Biochemist: The target is a DUF4376 domain-containing protein from Rhodobacterales.

Target sequence: MTFTLNITTAEQRTAATREALLADVAGIRWQRETGGITLQDGSVVATDERSTAKLTATVTSLQNGMVTAPINFKFPQGWQPVSQAEIEAVAAAVAQHVQSCFDAELTVSGQIDALTDAEVLTFDVAAAFAAAMEMALETGT

Starting nanobody, numbered sequentially along the chain: QLQLVESGGGLVQAGGSMRLSCAASRNIEAYVVGWHRQAPGKQRELVAKIGLFGTNYADSVKGRFTISRDNTKNTVYLQMNSLKVEDTAVYYCAASRLYRGKDYWGQGTQVTVSS

All structures and outcomes here are computed rather than measured, so real binding may differ.

How does the binder mutant N56H fare against the target compared with the starting design, our first baseline?

Structural biologist: It is predicted to fare about equally. Position 56 is in the binder's CDR2, and neither asparagine nor histidine keeps a steady contact with the target, which probably explains the indifference. The baseline keeps N56.

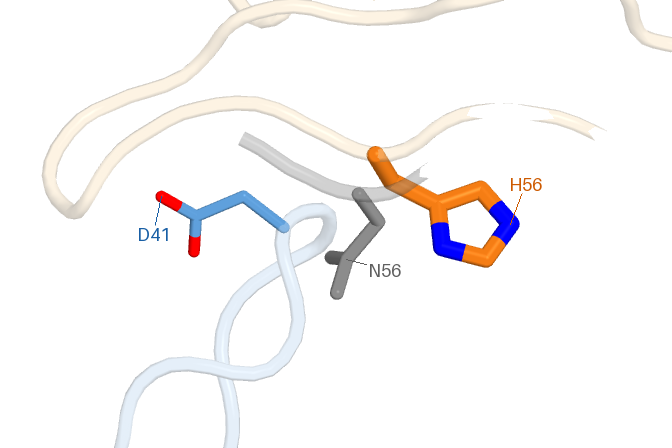
Binder substitution N56H with target D41, showing the old side chain in gray, the new one in orange and the target in blue. In every panel, a dashed line is a polar contact in that particular model; a bond that most other predictions lack is treated as absent in the text.

Biochemist: True or false: the Y99W mutant and the baseline bind about equally.

Structural biologist: False; the mutant is predicted to bind better. In CDR3, tyrosine rests against target I37, L39, A93 and H97, spanning a strand and a helix. Tryptophan keeps these and reaches target Q96, while binder R97 gains a backbone hydrogen bond to target Q40. The larger ring may cover this mostly nonpolar patch more fully. Y99W joins the baseline.

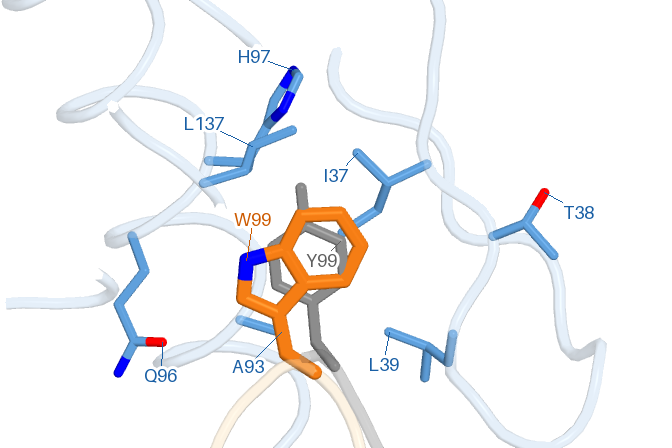
Y99W with target I37, L39, A93, Q96 and H97.

Biochemist: Does E29F bind less well than the baseline?

Structural biologist: Yes, less well in the model. The CDR1 glutamate hydrogen-bonds to target S83 and touches A85, though it lies near the like charge of target E86. Phenylalanine keeps only the A85 contact. Losing the hydrogen bond seems to outweigh any relief from repulsion, so binder E29 stays.

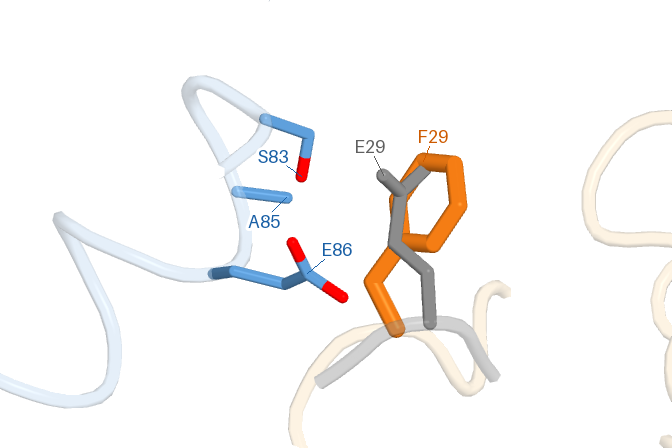
E29F with target S83, A85 and E86.

Biochemist: Would you categorise L52Q as affinity-enhancing, affinity-reducing or affinity-neutral?

Structural biologist: Strongly affinity-reducing, by prediction. The CDR2 leucine lies against target F75 and E86, and its backbone hydrogen-bonds to target D41. With glutamine, the model cannot place the binder reliably, so there are no new contacts to interpret. A polar amide may be a poor replacement for leucine beside an aromatic ring. The baseline is unchanged.

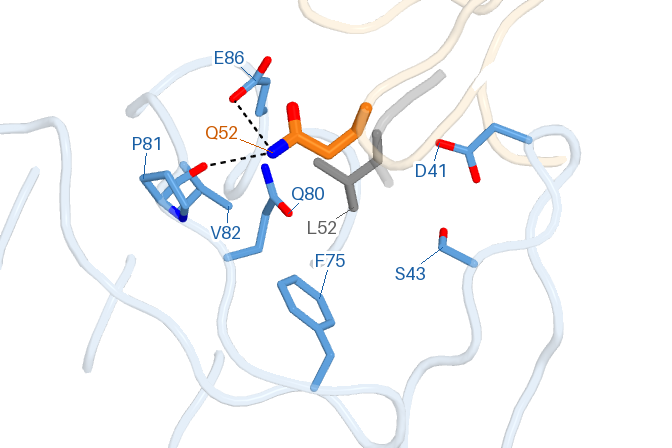
L52Q with target D41, F75 and E86.

Biochemist: Summarise the binding consequence of L52K.

Structural biologist: Reduced predicted binding. Lysine keeps the backbone bond to target D41, forms a salt bridge with E86 and hydrogen-bonds to the backbone of P81, but it leaves F75. Binder W99 trades target Q96 for L137, and binder R97 loses its bond to target Q40. The new polar contacts apparently do not repay those losses, so leucine stays.

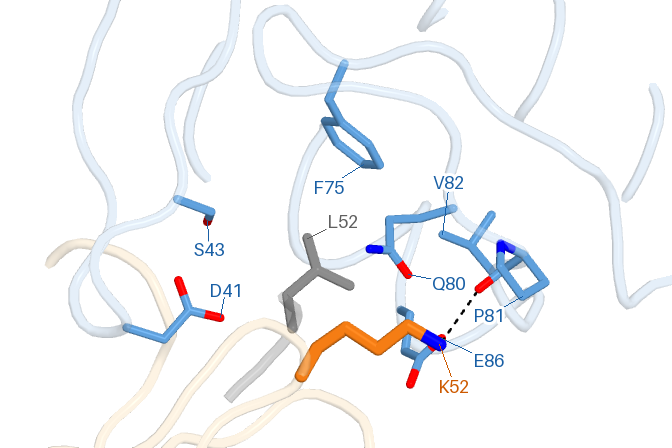
L52K with target D41, F75, P81 and E86.

Biochemist: Does R100G improve binding?

Structural biologist: No, it is expected to make binding worse. The CDR3 arginine leans on target L137 and hydrogen-bonds to its backbone, whereas glycine only grazes target Q40. Binder W99 loses target I37 and L39 while gaining A92, binder R97 loses its bond to target Q40, and binder L98 picks up target D41. Removing the side chain may loosen the loop and unseat the tryptophan. The baseline keeps R100.

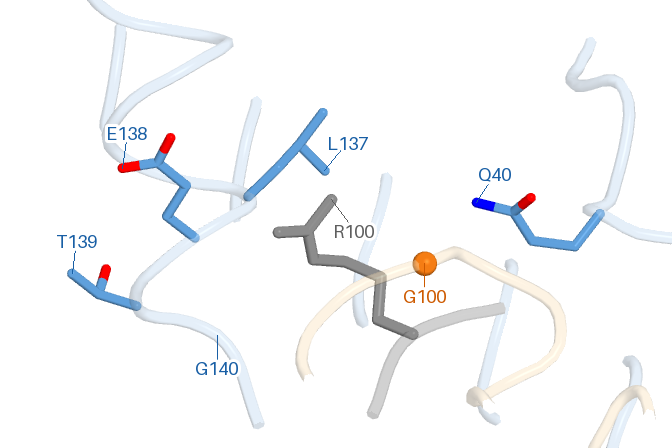
R100G with target Q40 and L137.

Biochemist: How does L52H fare against the baseline?

Structural biologist: It fares worse in the prediction. Histidine preserves the backbone bond to target D41, but sits against Q80 and V82 instead of F75 and E86. Together with glutamine and lysine, this suggests that the site prefers a nonpolar side chain. Binder L52 is retained.

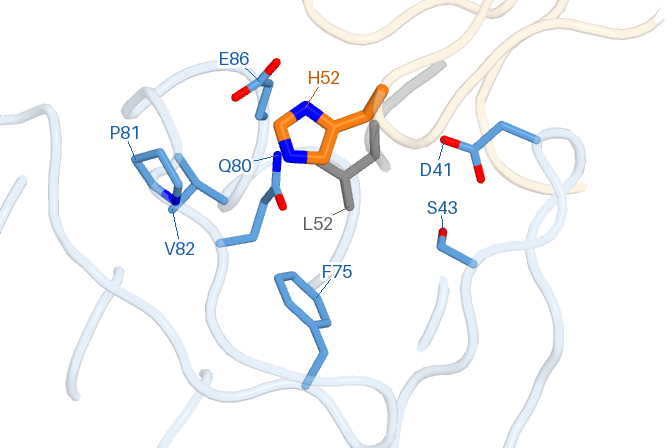
L52H with target F75, Q80, V82 and E86.

Biochemist: Suppose I claim that W99V and the baseline bind about equally. True or false?

Structural biologist: False; the mutant's predicted binding is far worse. Tryptophan spans target I37, L39, A93, Q96 and H97, while the valine mutant yields no trustworthy arrangement of the complex. Valine is presumably too short to bridge strand and helix as tyrosine and tryptophan do. Tryptophan stays.

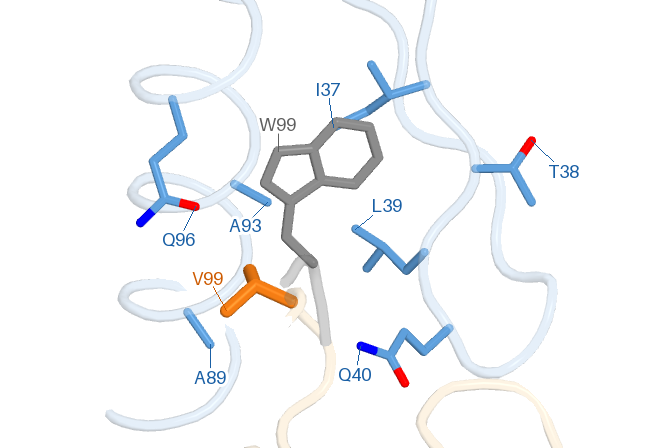
W99V with target I37, L39, A93 and Q96.

Biochemist: Does V32Q bind the target less well than the baseline?

Structural biologist: Yes, its computed binding is weaker. The CDR1 valine fits against target Q40 and D41. Glutamine touches only D41, which binder L98 now also meets. A compact side chain may fit this target loop better than a long polar one, and the baseline keeps V32.

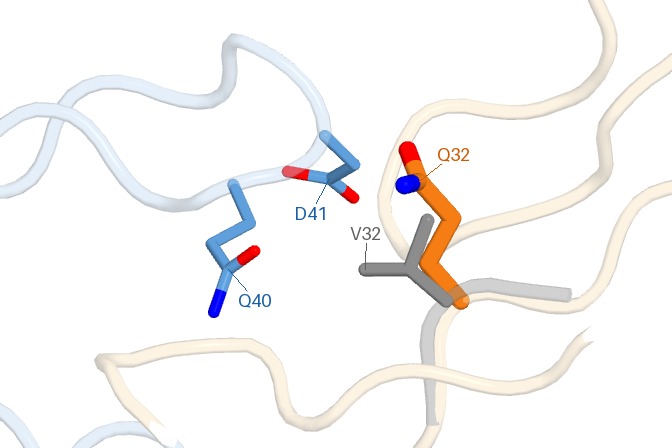
V32Q with target Q40 and D41.

Biochemist: Is F53K affinity-enhancing, affinity-reducing or affinity-neutral?

Structural biologist: Affinity-reducing, as modelled. The CDR2 phenylalanine covers target S43, F75, Q77 and Q80. Lysine makes a backbone hydrogen bond to target D41, but of the ring's partners it retains only Q80. A flexible charged chain probably cannot cover that surface as a flat ring does. Binder F53 remains.

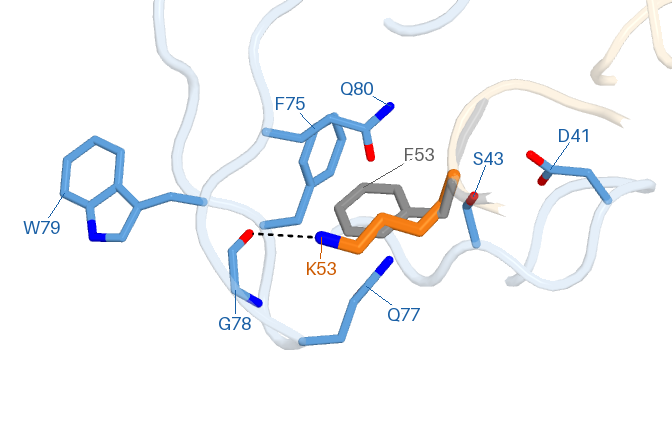
F53K with target D41, S43, F75, Q77 and Q80.

Biochemist: How would you summarise the effect of G54F on binding?

Structural biologist: Enhanced predicted binding. The CDR2 glycine has no lasting contact with the target. Phenylalanine lies over target G42 and S43, and its backbone hydrogen-bonds to D41. Binder K49 also gains a hydrogen bond to the backbone of target Q40, while binder R97 loses its bond to that residue. Because target G42 has no side chain, it plausibly leaves a flat surface for the ring. G54F is carried forward alongside Y99W.

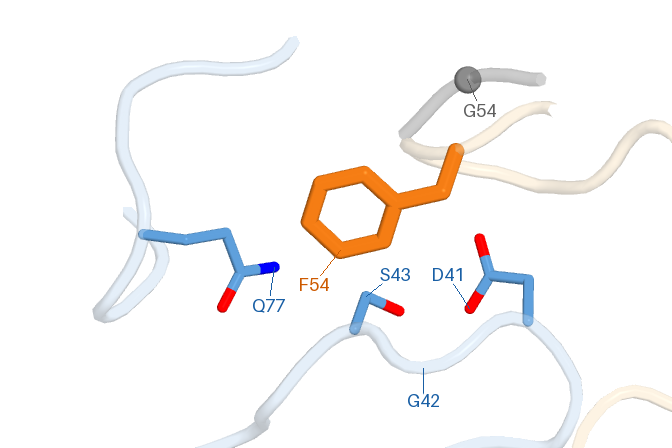
G54F with target D41, G42 and S43.

Biochemist: Does E29Y improve binding to the target?

Structural biologist: No, the model has it binding worse. Glutamate hydrogen-bonds to target S83 and touches A85 and E86, whereas tyrosine touches A85 and A89 without that bond. CDR2 shifts too: binder L52 loses target F75 and a backbone bond to Q80, and binder F53 exchanges target Q77 for V82, E86 and V90. Both aromatic substitutions at position 29 forfeit the bond to target S83, which suggests that it matters. Glutamate stays.

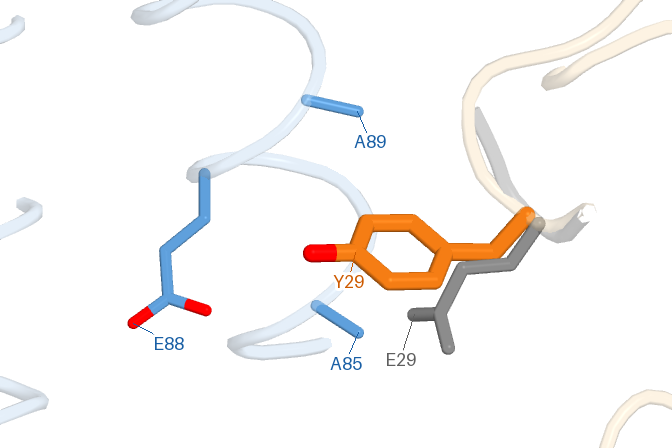
E29Y with target A85, E88 and A89, with the old binder laid onto the new pose.

Biochemist: Could you describe briefly how L98Y fares compared with the baseline?

Structural biologist: It is predicted to fare better. The CDR3 leucine contacts target L39 and A89 and forms a backbone-to-backbone hydrogen bond with Q40. Tyrosine keeps all of this and extends to target V90, while binder W99 gains a backbone bond to target Q40. The ring seems to fill more of the hydrophobic space between strand and helix. L98Y enters the baseline.

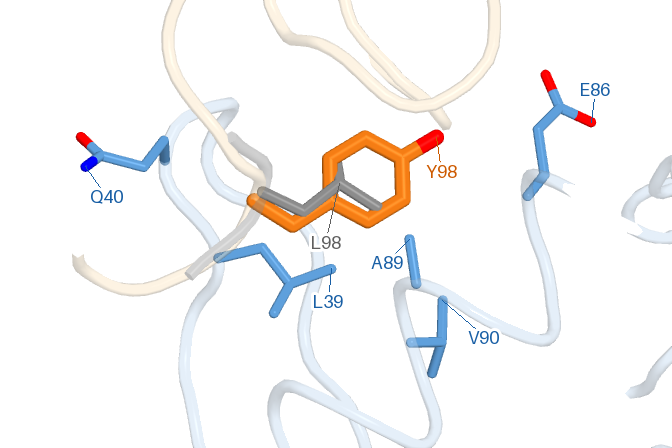
L98Y with target L39, Q40, A89 and V90.

Biochemist: True or false: Y98E binds about as well as the baseline.

Structural biologist: False; it is expected to bind far worse. Glutamate keeps target L39 and the backbone pairing with Q40, and adds hydrogen bonds to the backbones of Q40 and D41. However, it loses target A89 and V90 and brings a negative charge near D41. Binder V32 loses target D41, binder L52 trades target F75 and its bond to Q80 for A89, and binder F53 gains target V82 and E86. Repulsion and lost hydrophobic contact probably both contribute. Tyrosine is kept.

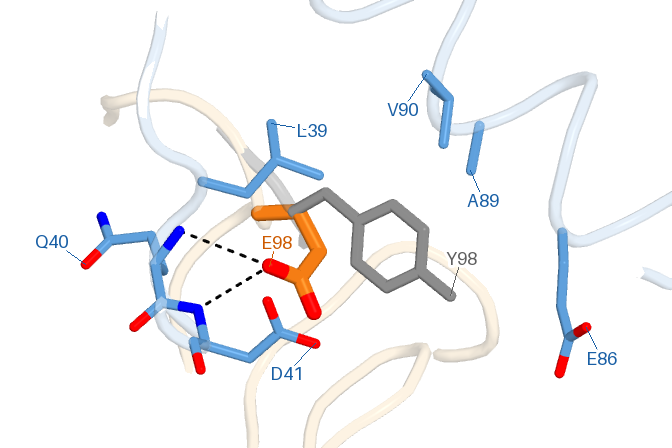
Y98E with target L39, Q40, D41, A89 and V90.

Biochemist: Does the R100Y mutant bind less well than the baseline?

Structural biologist: No, about as well, by prediction. In this baseline arginine simply rests on target L137, and tyrosine does the same, although binder W99 loses a contact with target T38. Given the glycine result, a side chain that reaches target L137 seems more important than a positive charge. The baseline keeps R100.

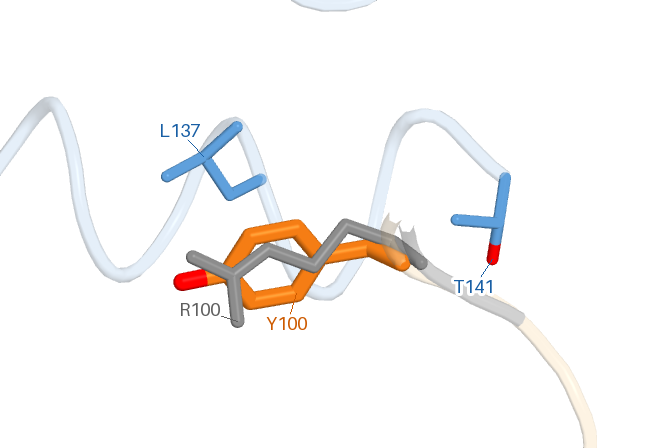
R100Y with target L137 and T141.

Biochemist: Categorise F54V: does it enhance affinity, reduce it or leave it alone?

Structural biologist: It reduces the modelled affinity. Valine touches target D41 and G42, but lacks phenylalanine's contact with S43 and backbone bond to D41. Binder Y98 swaps target V90 for D41, and binder W99 loses target T38. Binder L52 gains packing against target Q80 and binder F53 a backbone bond to target S43, apparently without compensating. The broad ring likely suits this strand better, so binder F54 stays.

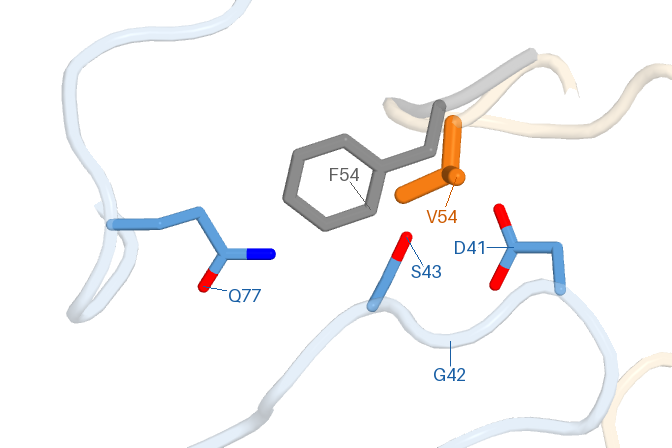
F54V with target D41, G42 and S43.

Biochemist: Summarise what F53P does to binding.

Structural biologist: Greatly reduced predicted binding. Here phenylalanine contacts target S43, Q77, G78 and Q80, with a backbone hydrogen bond to D41. Proline touches only target F75 and Q80, and both it and binder F54 lose their backbone bonds to target D41. Proline has no amide hydrogen to donate and restricts the backbone, which may distort the CDR2 turn. Binder Y98 also swaps target V90 for D41, and binder W99 loses target T38. A new salt bridge from binder R69 to target E86 does not rescue the mutant, and the baseline stands.

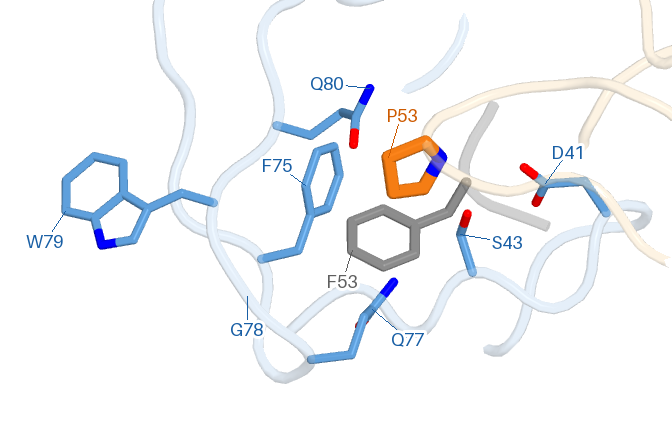
F53P with target D41, S43, F75, Q77, G78 and Q80.

Biochemist: Which design comes out best overall?

Structural biologist: The one carrying G54F, L98Y and Y99W. It is predicted to bind far better than the start, and its interface is modelled with confidence.

Its sequence: QLQLVESGGGLVQAGGSMRLSCAASRNIEAYVVGWHRQAPGKQRELVAKIGLFFTNYADSVKGRFTISRDNTKNTVYLQMNSLKVEDTAVYYCAASRYWRGKDYWGQGTQVTVSS

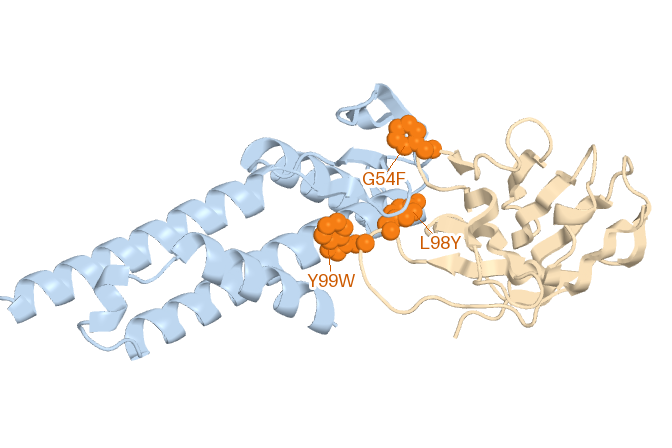
The whole final complex, with the target pale blue, the binder pale orange and the side chains changed by G54F, L98Y and Y99W as orange spheres.

Biochemist: What does this target want from a binder?

Structural biologist: The predictions favor backbone hydrogen bonds to the target's Q40 and D41 loop, surrounded by nonpolar and aromatic packing. Binder positions 52 to 54 bond to target D41, and binder positions 98 and 99 to target Q40. In CDR2, the preferred side chains are leucine at 52 against target F75, phenylalanine at 53 over target Q77 and Q80, and phenylalanine at 54 over target G42 and S43. In CDR3, large aromatics do best: tyrosine at 98 against target L39, A89 and V90, and tryptophan at 99 across target I37, A93 and H97.

Around that core, the predictions favor glutamate at binder position 29 for its bond to target S83, compact valine at 32, and a side chain at 100 large enough to reach target L137. Binder position 56 accepts asparagine or histidine. They disfavor polar or charged replacements at 32, 52 and 53, proline at 53, aromatics at 29, small residues at 54, 99 and 100, and a negative charge at 98 beside target D41. In these models, an added salt bridge or hydrogen bond does not make up for losing the core packing.